A run of phenylalanines flanked by lysines poses a double problem for a binder: aromatic rings need shelter from water, while the charged groups beside them must stay solvated or find a partner. The site studied here, on an arrestin-like N-terminal domain-containing protein from the TACK group of archaea, combined such a helix with nearby loops. The binder was a 63-residue helical miniprotein. All structures and all effects on binding were computed, and none was measured.

Target sequence: MGFFKMFKKPKTSVKLKIPKNTFSLGSNIDVTIIVSAKEEFDATEVRAELRCVEKVRRERWVYNQRLRRNIRHVYWDTETLLSEDLNASKQIHIVPGFKKTFPITIHIPASGRETLDGVDNNVTWFLKGVVAVDGRPDATSETFELQIIRATAATAKPEVRMVPCEYCKTLMPETSSSCPICGAPRKN

Starting binder: VSEEDRRDYREFRDEIRRGEISESAENFIRAHLELMLEYAKHQSEEMRRMVREFEEVWREYLR

In the starting model, side chains from all three binder helices gathered around the target's F3, F4 and F7, while the second helix also reached the target loop from G135 to D138.

## Mutant 1: E15→Y

The binder's E15, in the first helix, only grazed the target's K8. When binding of the E15→Y mutant was modelled, the result was a loss relative to the starting design. The mutant could not be placed reliably on the target. Tyrosine may have forfeited a loose attraction between opposite charges, although so faint a contact explained little.

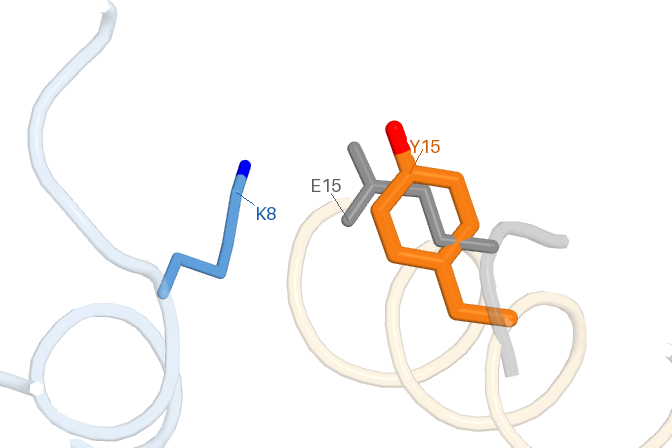
E15→Y near the target's K8, with the old side chain gray, the new one orange and target residues blue. Here and below, any dashes link polar atoms that lie close in one sampled model; some don't hold up in repeat predictions, and the text doesn't count them.

## Mutant 2: A25→Q

The binder's A25, in the second helix, rested against the target's P137. With A25→Q, the predicted association improved, and this became the best design so far. Glutamine kept the proline contact, while the binder's M36 lost touch with the target's F4. The longer side chain may have covered the proline ring better, but no new partner appeared to account for the gain.

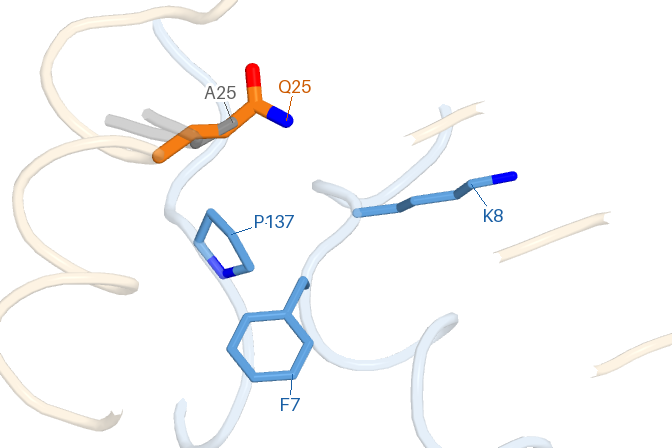
A25→Q beside the target's F7, K8 and P137.

## Mutant 3: Q25→K

The newly installed Q25, lying on the target's P137, was next replaced by lysine. The computed grip on the target loosened greatly, and no dependable pose emerged. Lysine offers a similar aliphatic stem but ends in a positive charge, which was plausibly unwelcome so near the target's own K8. Glutamine stayed.

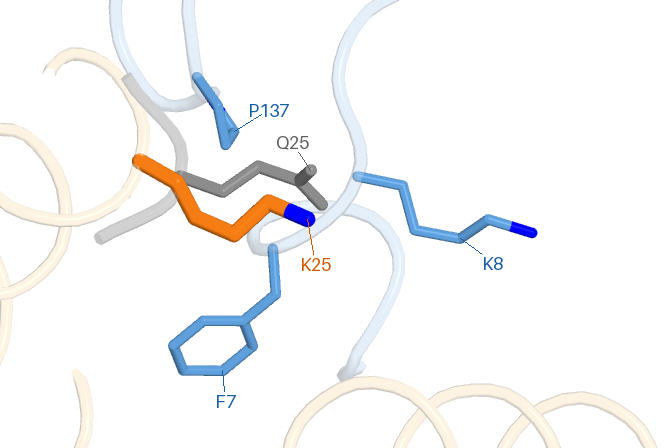
Q25→K with the target's F7, K8 and P137.

## Mutant 4: I29→F

The binder's I29, a turn further along the second helix, made only glancing contact with the target's F7. In silico, I29→F lowered affinity relative to the best design so far and left the binding geometry uncertain. Aromatic rings often pair well, but this one may have been too bulky for the space beside F7.

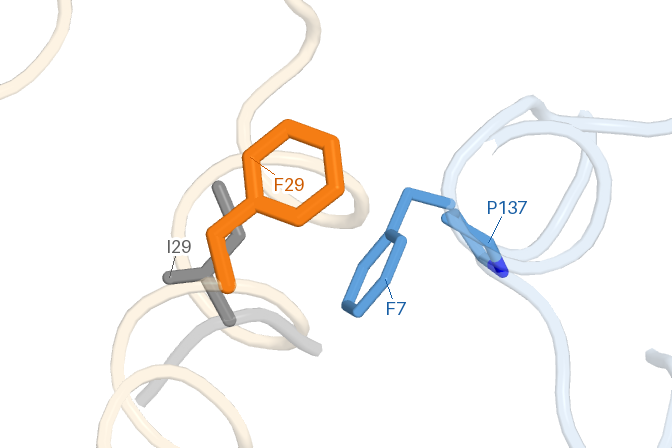
I29→F near the target's F7 and P137.

## Mutant 5: E11→M

In the first helix, the binder's E11 formed a salt bridge with the target's K8. Modelled binding of the E11→M mutant fell short of the best design so far, with no trustworthy arrangement of the complex. Methionine can lie along a lysine's hydrocarbon stem but cannot balance its charge, so loss of the ion pair was a likely cause.

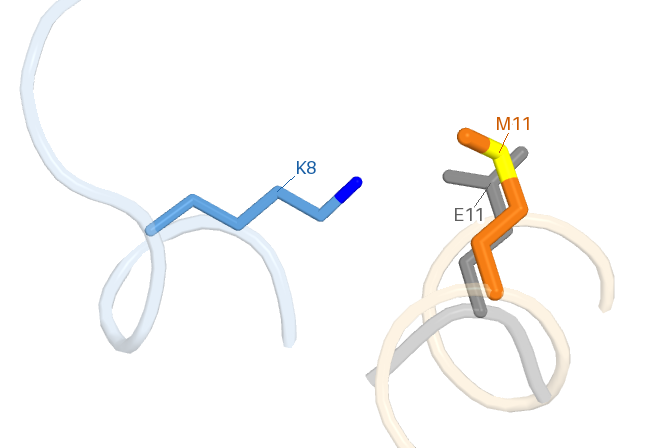
E11→M opposite the target's K8.

## Mutant 6: D5→S, D8→E and E23→P

The binder's D5 hydrogen-bonded to the backbone of the target's F3. Its D8 lay against the target's F4 and K5 and paired with K8, while its E23 paired with the target's K128. With D5→S, D8→E and E23→P together, the predicted association deteriorated sharply, and the binder's position became unclear. Two carboxylates had gone, another had been moved outward by a methylene group, and proline had restricted the backbone. Any of these could have contributed.

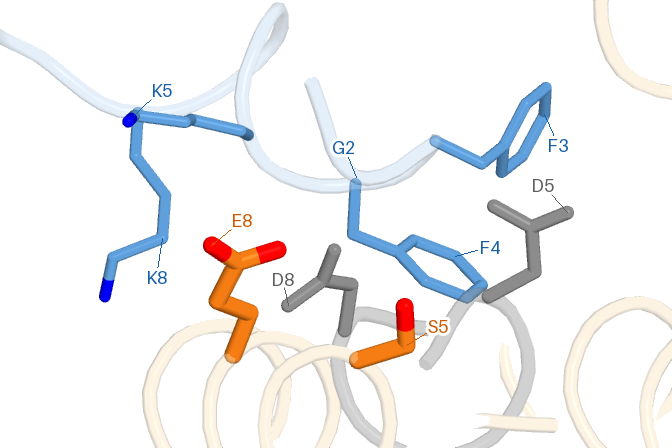
D8→E and D5→S beside the target's G2, F3, F4, K5 and K8.

## Mutant 7: E4→K, E11→R and S24→T

The binder's E4 brushed the target's K5, E11 bridged to the target's K8, and S24 hydrogen-bonded to the backbone of the target's D138. The modelled grip of the mutant carrying E4→K, E11→R and S24→T was far looser, and no convincing pose was found. Reversing charges in front of lysines suggested repulsion, though the effect of threonine's extra methyl group could not be separated out.

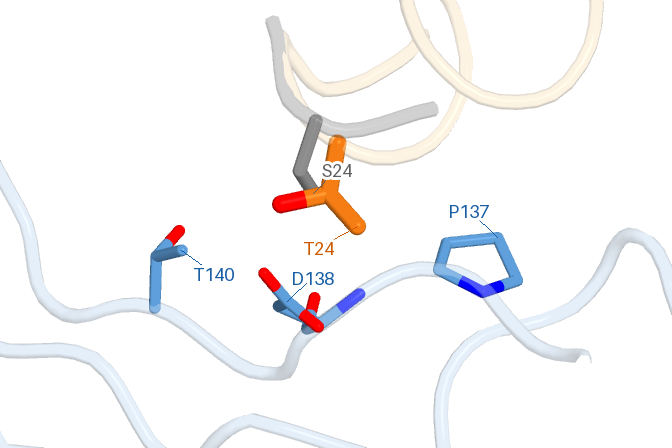
S24→T, with the mutant laid onto the earlier design's pose, near the target's P137, D138 and T140.

## Mutant 8: F28→I

The binder's F28, in the second helix, spanned both parts of the site, touching the target's M6 and F7 as well as G135, R136 and P137. By calculation, F28→I reduced affinity, and the complex could not be modelled with confidence. Isoleucine is hydrophobic too, but it branches next to the backbone, a shape that may have fitted poorly between the target's helix and loop.

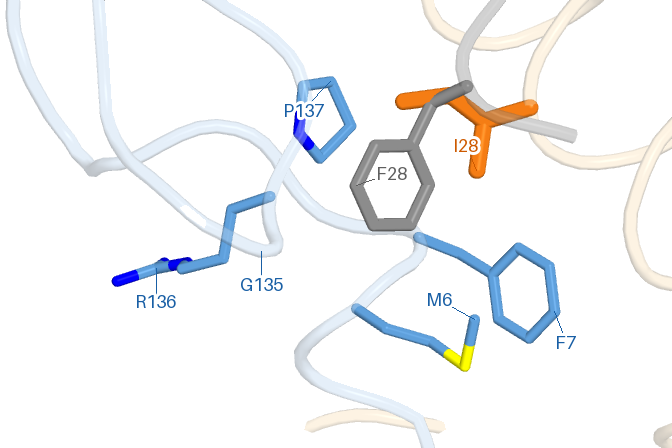
F28→I among the target's M6, F7, G135, R136 and P137.

## Mutant 9: E23→Y

The binder's E23, near the start of the second helix, formed a salt bridge with K128 on a target strand. Predicted binding of the E23→Y mutant showed a large loss against the best design so far, and its pose was unresolved. A neutral ring probably served this basic patch poorly. That reading also fitted mutant 6, which had lost the same carboxylate among its other changes.

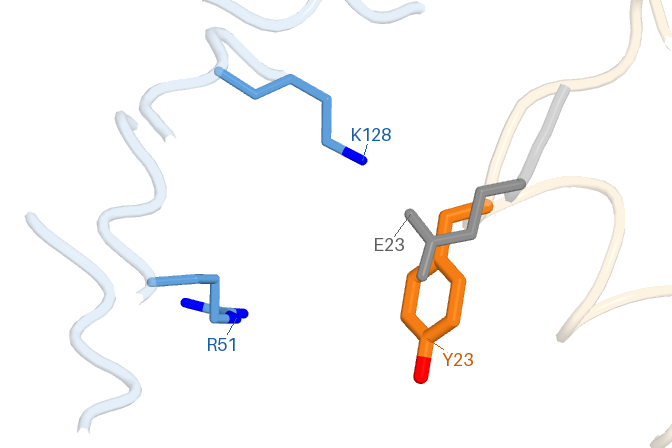
E23→Y near the target's R51 and K128.

## Mutant 10: Y39→H

The binder's Y39, late in the second helix, leaned on the target's F3. With Y39→H, the computed association seemed to hold, and the best design so far was retained. Histidine made no persistent target contact. Elsewhere, the binder's Q25 gained a hydrogen bond to the backbone of the target's F7, I29 met that same residue, and H32 reached the target's M6, while the bond from the binder's S24 to the target's D138 disappeared. Either the tyrosine contact mattered little or these adjustments offset its loss.

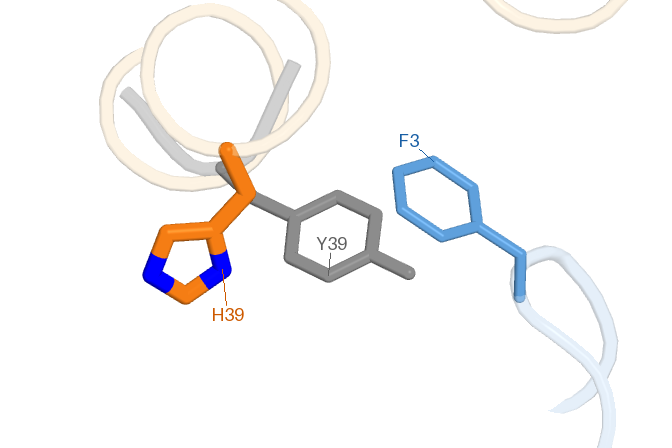
Y39→H beside the target's F3.

## Mutant 11: F28→L

The binder's F28, wedged between the target's M6 and F7 and its G135–P137 loop, was now replaced by leucine. The predicted grip neither tightened nor loosened appreciably, so phenylalanine remained. Leucine touched only the target's F7 and P137. The binder's D8 and E11 settled against the target's K8, and Q25 bonded to the F7 backbone, whereas the binder's S24 and M47 parted from the target's D138 and F4, respectively. Since leucine was tolerated and its isomer isoleucine was not, shape appeared to matter more than aromaticity.

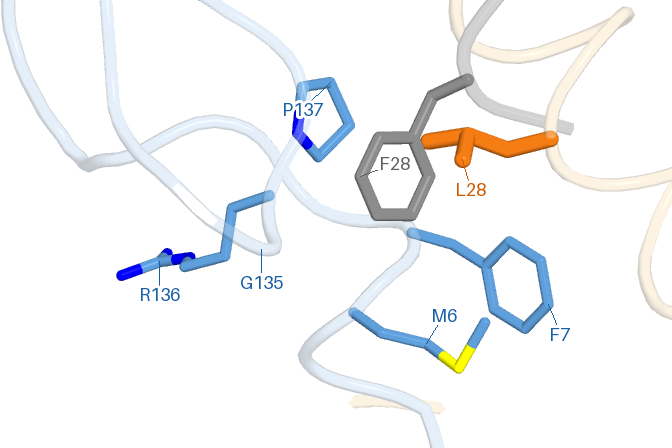
F28→L with the target's M6, F7, G135, R136 and P137.

## Mutant 12: F28→Y

The same binder ring, bridging the target's helix and loop, next received a hydroxyl group. In silico, F28→Y left affinity about where it was, and the substitution was not adopted. Tyrosine lay against the target's F7, R136 and P137 and hydrogen-bonded to the backbone of G135, but contact with M6 was lost, as was the bond from the binder's S24 to the target's D138. The new bond may merely have repaid those losses and the cost of taking a hydroxyl out of water.

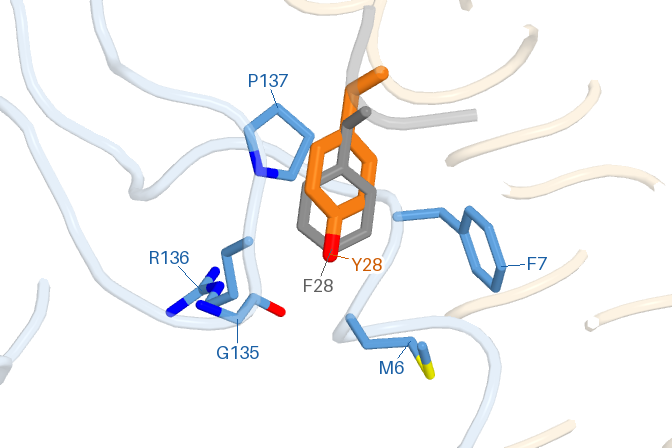
F28→Y among the target's M6, F7, G135, R136 and P137.

## Mutant 13: Y9→W, F12→L and V51→I

In the binder's first helix, Y9 rested on the target's F4 and F12 on its F7. In the third, V51 scarcely reached the target's F4. Modelled binding of the mutant with Y9→W, F12→L and V51→I showed a large gain, making it the best design so far.

W9 stayed on the target's F4, L12 touched F7 and K8, and I51 lay against both F3 and F4. The binder's D8 also settled onto the target's K8, I29 met F7, and Q25 bonded to the F7 backbone, although the bond from S24 to the target's D138 lapsed. Larger side chains around F4 and a smaller one beside F7 plausibly made a closer-fitting cradle for the rings, but no single substitution could be credited.

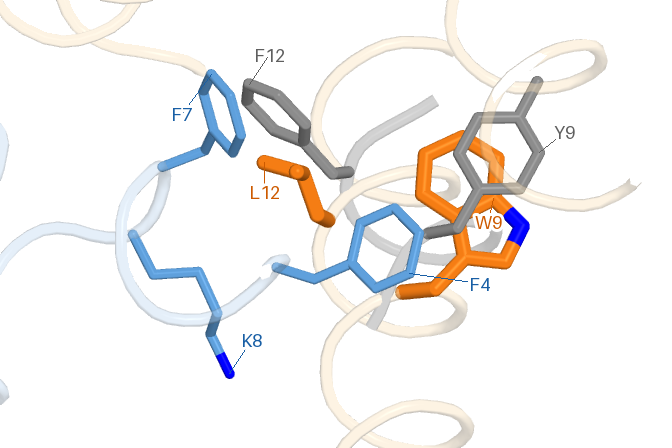
F12→L and Y9→W around the target's F4, F7 and K8.

## Mutant 14: E11→Y, Q25→I and M36→D

The binder's E11 paired with the target's K8, Q25 touched the target's P137 and bonded to the F7 backbone, and M36 lay on the target's F3. With E11→Y, Q25→I and M36→D, the predicted association deteriorated, and the substitutions were discarded.

Y11 found no lasting partner, I25 touched the target's K9 and P137 without the hydrogen bond, and D36 remained against F3. The binder's S24 regained the target's D138, but L12, H32 and M47 lost the target's K8, F7 and F4, respectively. The missing polar contacts and a carboxylate against a hydrophobic ring were all plausible costs, and their shares remained unknown.

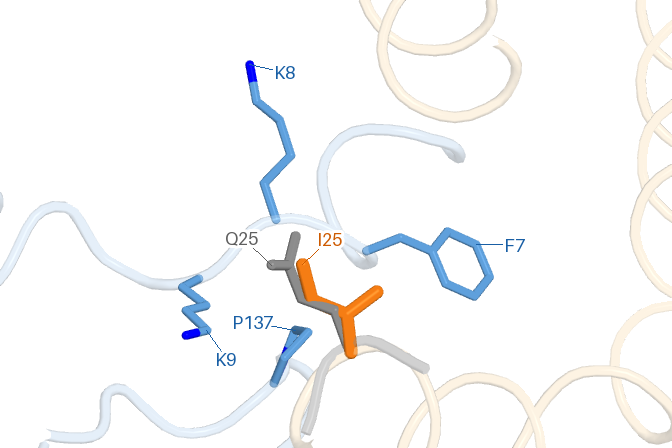
Q25→I near the target's F7, K8, K9 and P137.

## Mutant 15: S22→D

The binder's S22, in the loop before the second helix, had no steady contact with the target. The computed grip of the S22→D mutant tightened, and the substitution was kept. Aspartate lay against the target's K9 and formed a salt bridge with it. The binder's S24 recovered its bond to the target's D138, while D8 kept its ion pair with the target's K8 but no longer nestled against it. The likely benefit was a countercharge for another lysine at the rim of the site.

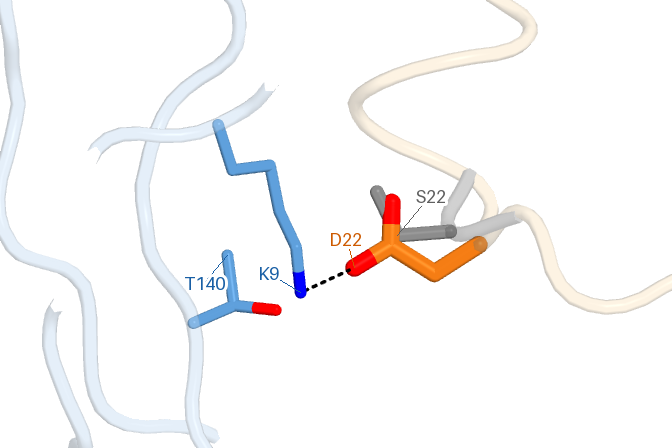
S22→D with the target's K9 and T140.

## What the site asked of a binder

The best design overall carried Y9→W, F12→L, S22→D, A25→Q and V51→I. It was predicted to bind far better than the starting design, with a confidently modelled interface.

Final binder: VSEEDRRDWRELRDEIRRGEIDESQENFIRAHLELMLEYAKHQSEEMRRMIREFEEVWREYLR

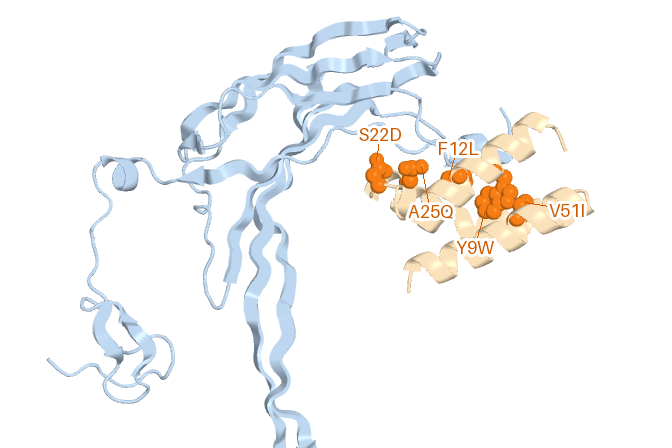
The final complex, with the target pale blue, the binder pale orange and side chains that differ from the start as orange spheres.

The predictions favored a fitted hydrophobic cradle for the target's phenylalanines. The binder's W9, M47, M50, I51 and F54 surrounded F4; M36, Y39 and I51 covered F3; and L12, F28, I29, H32 and F54 met F7. Binder position 28, which also reached the target's P137, accepted phenylalanine, tyrosine or leucine. Position 25 did best with neutral, polar glutamine, while position 39 tolerated histidine.

At the rim, the predictions favored acidic side chains: the binder's D8 and E11 for the target's K8, and D22 for its K9. E23 also appeared worth keeping, although its bridge to the target's K128 was not among the final contacts. They disfavored isoleucine at binder position 28, phenylalanine at 29, positive charge facing the target's lysines, and the exchange of glutamate for a neutral side chain at 11, 15 or 23.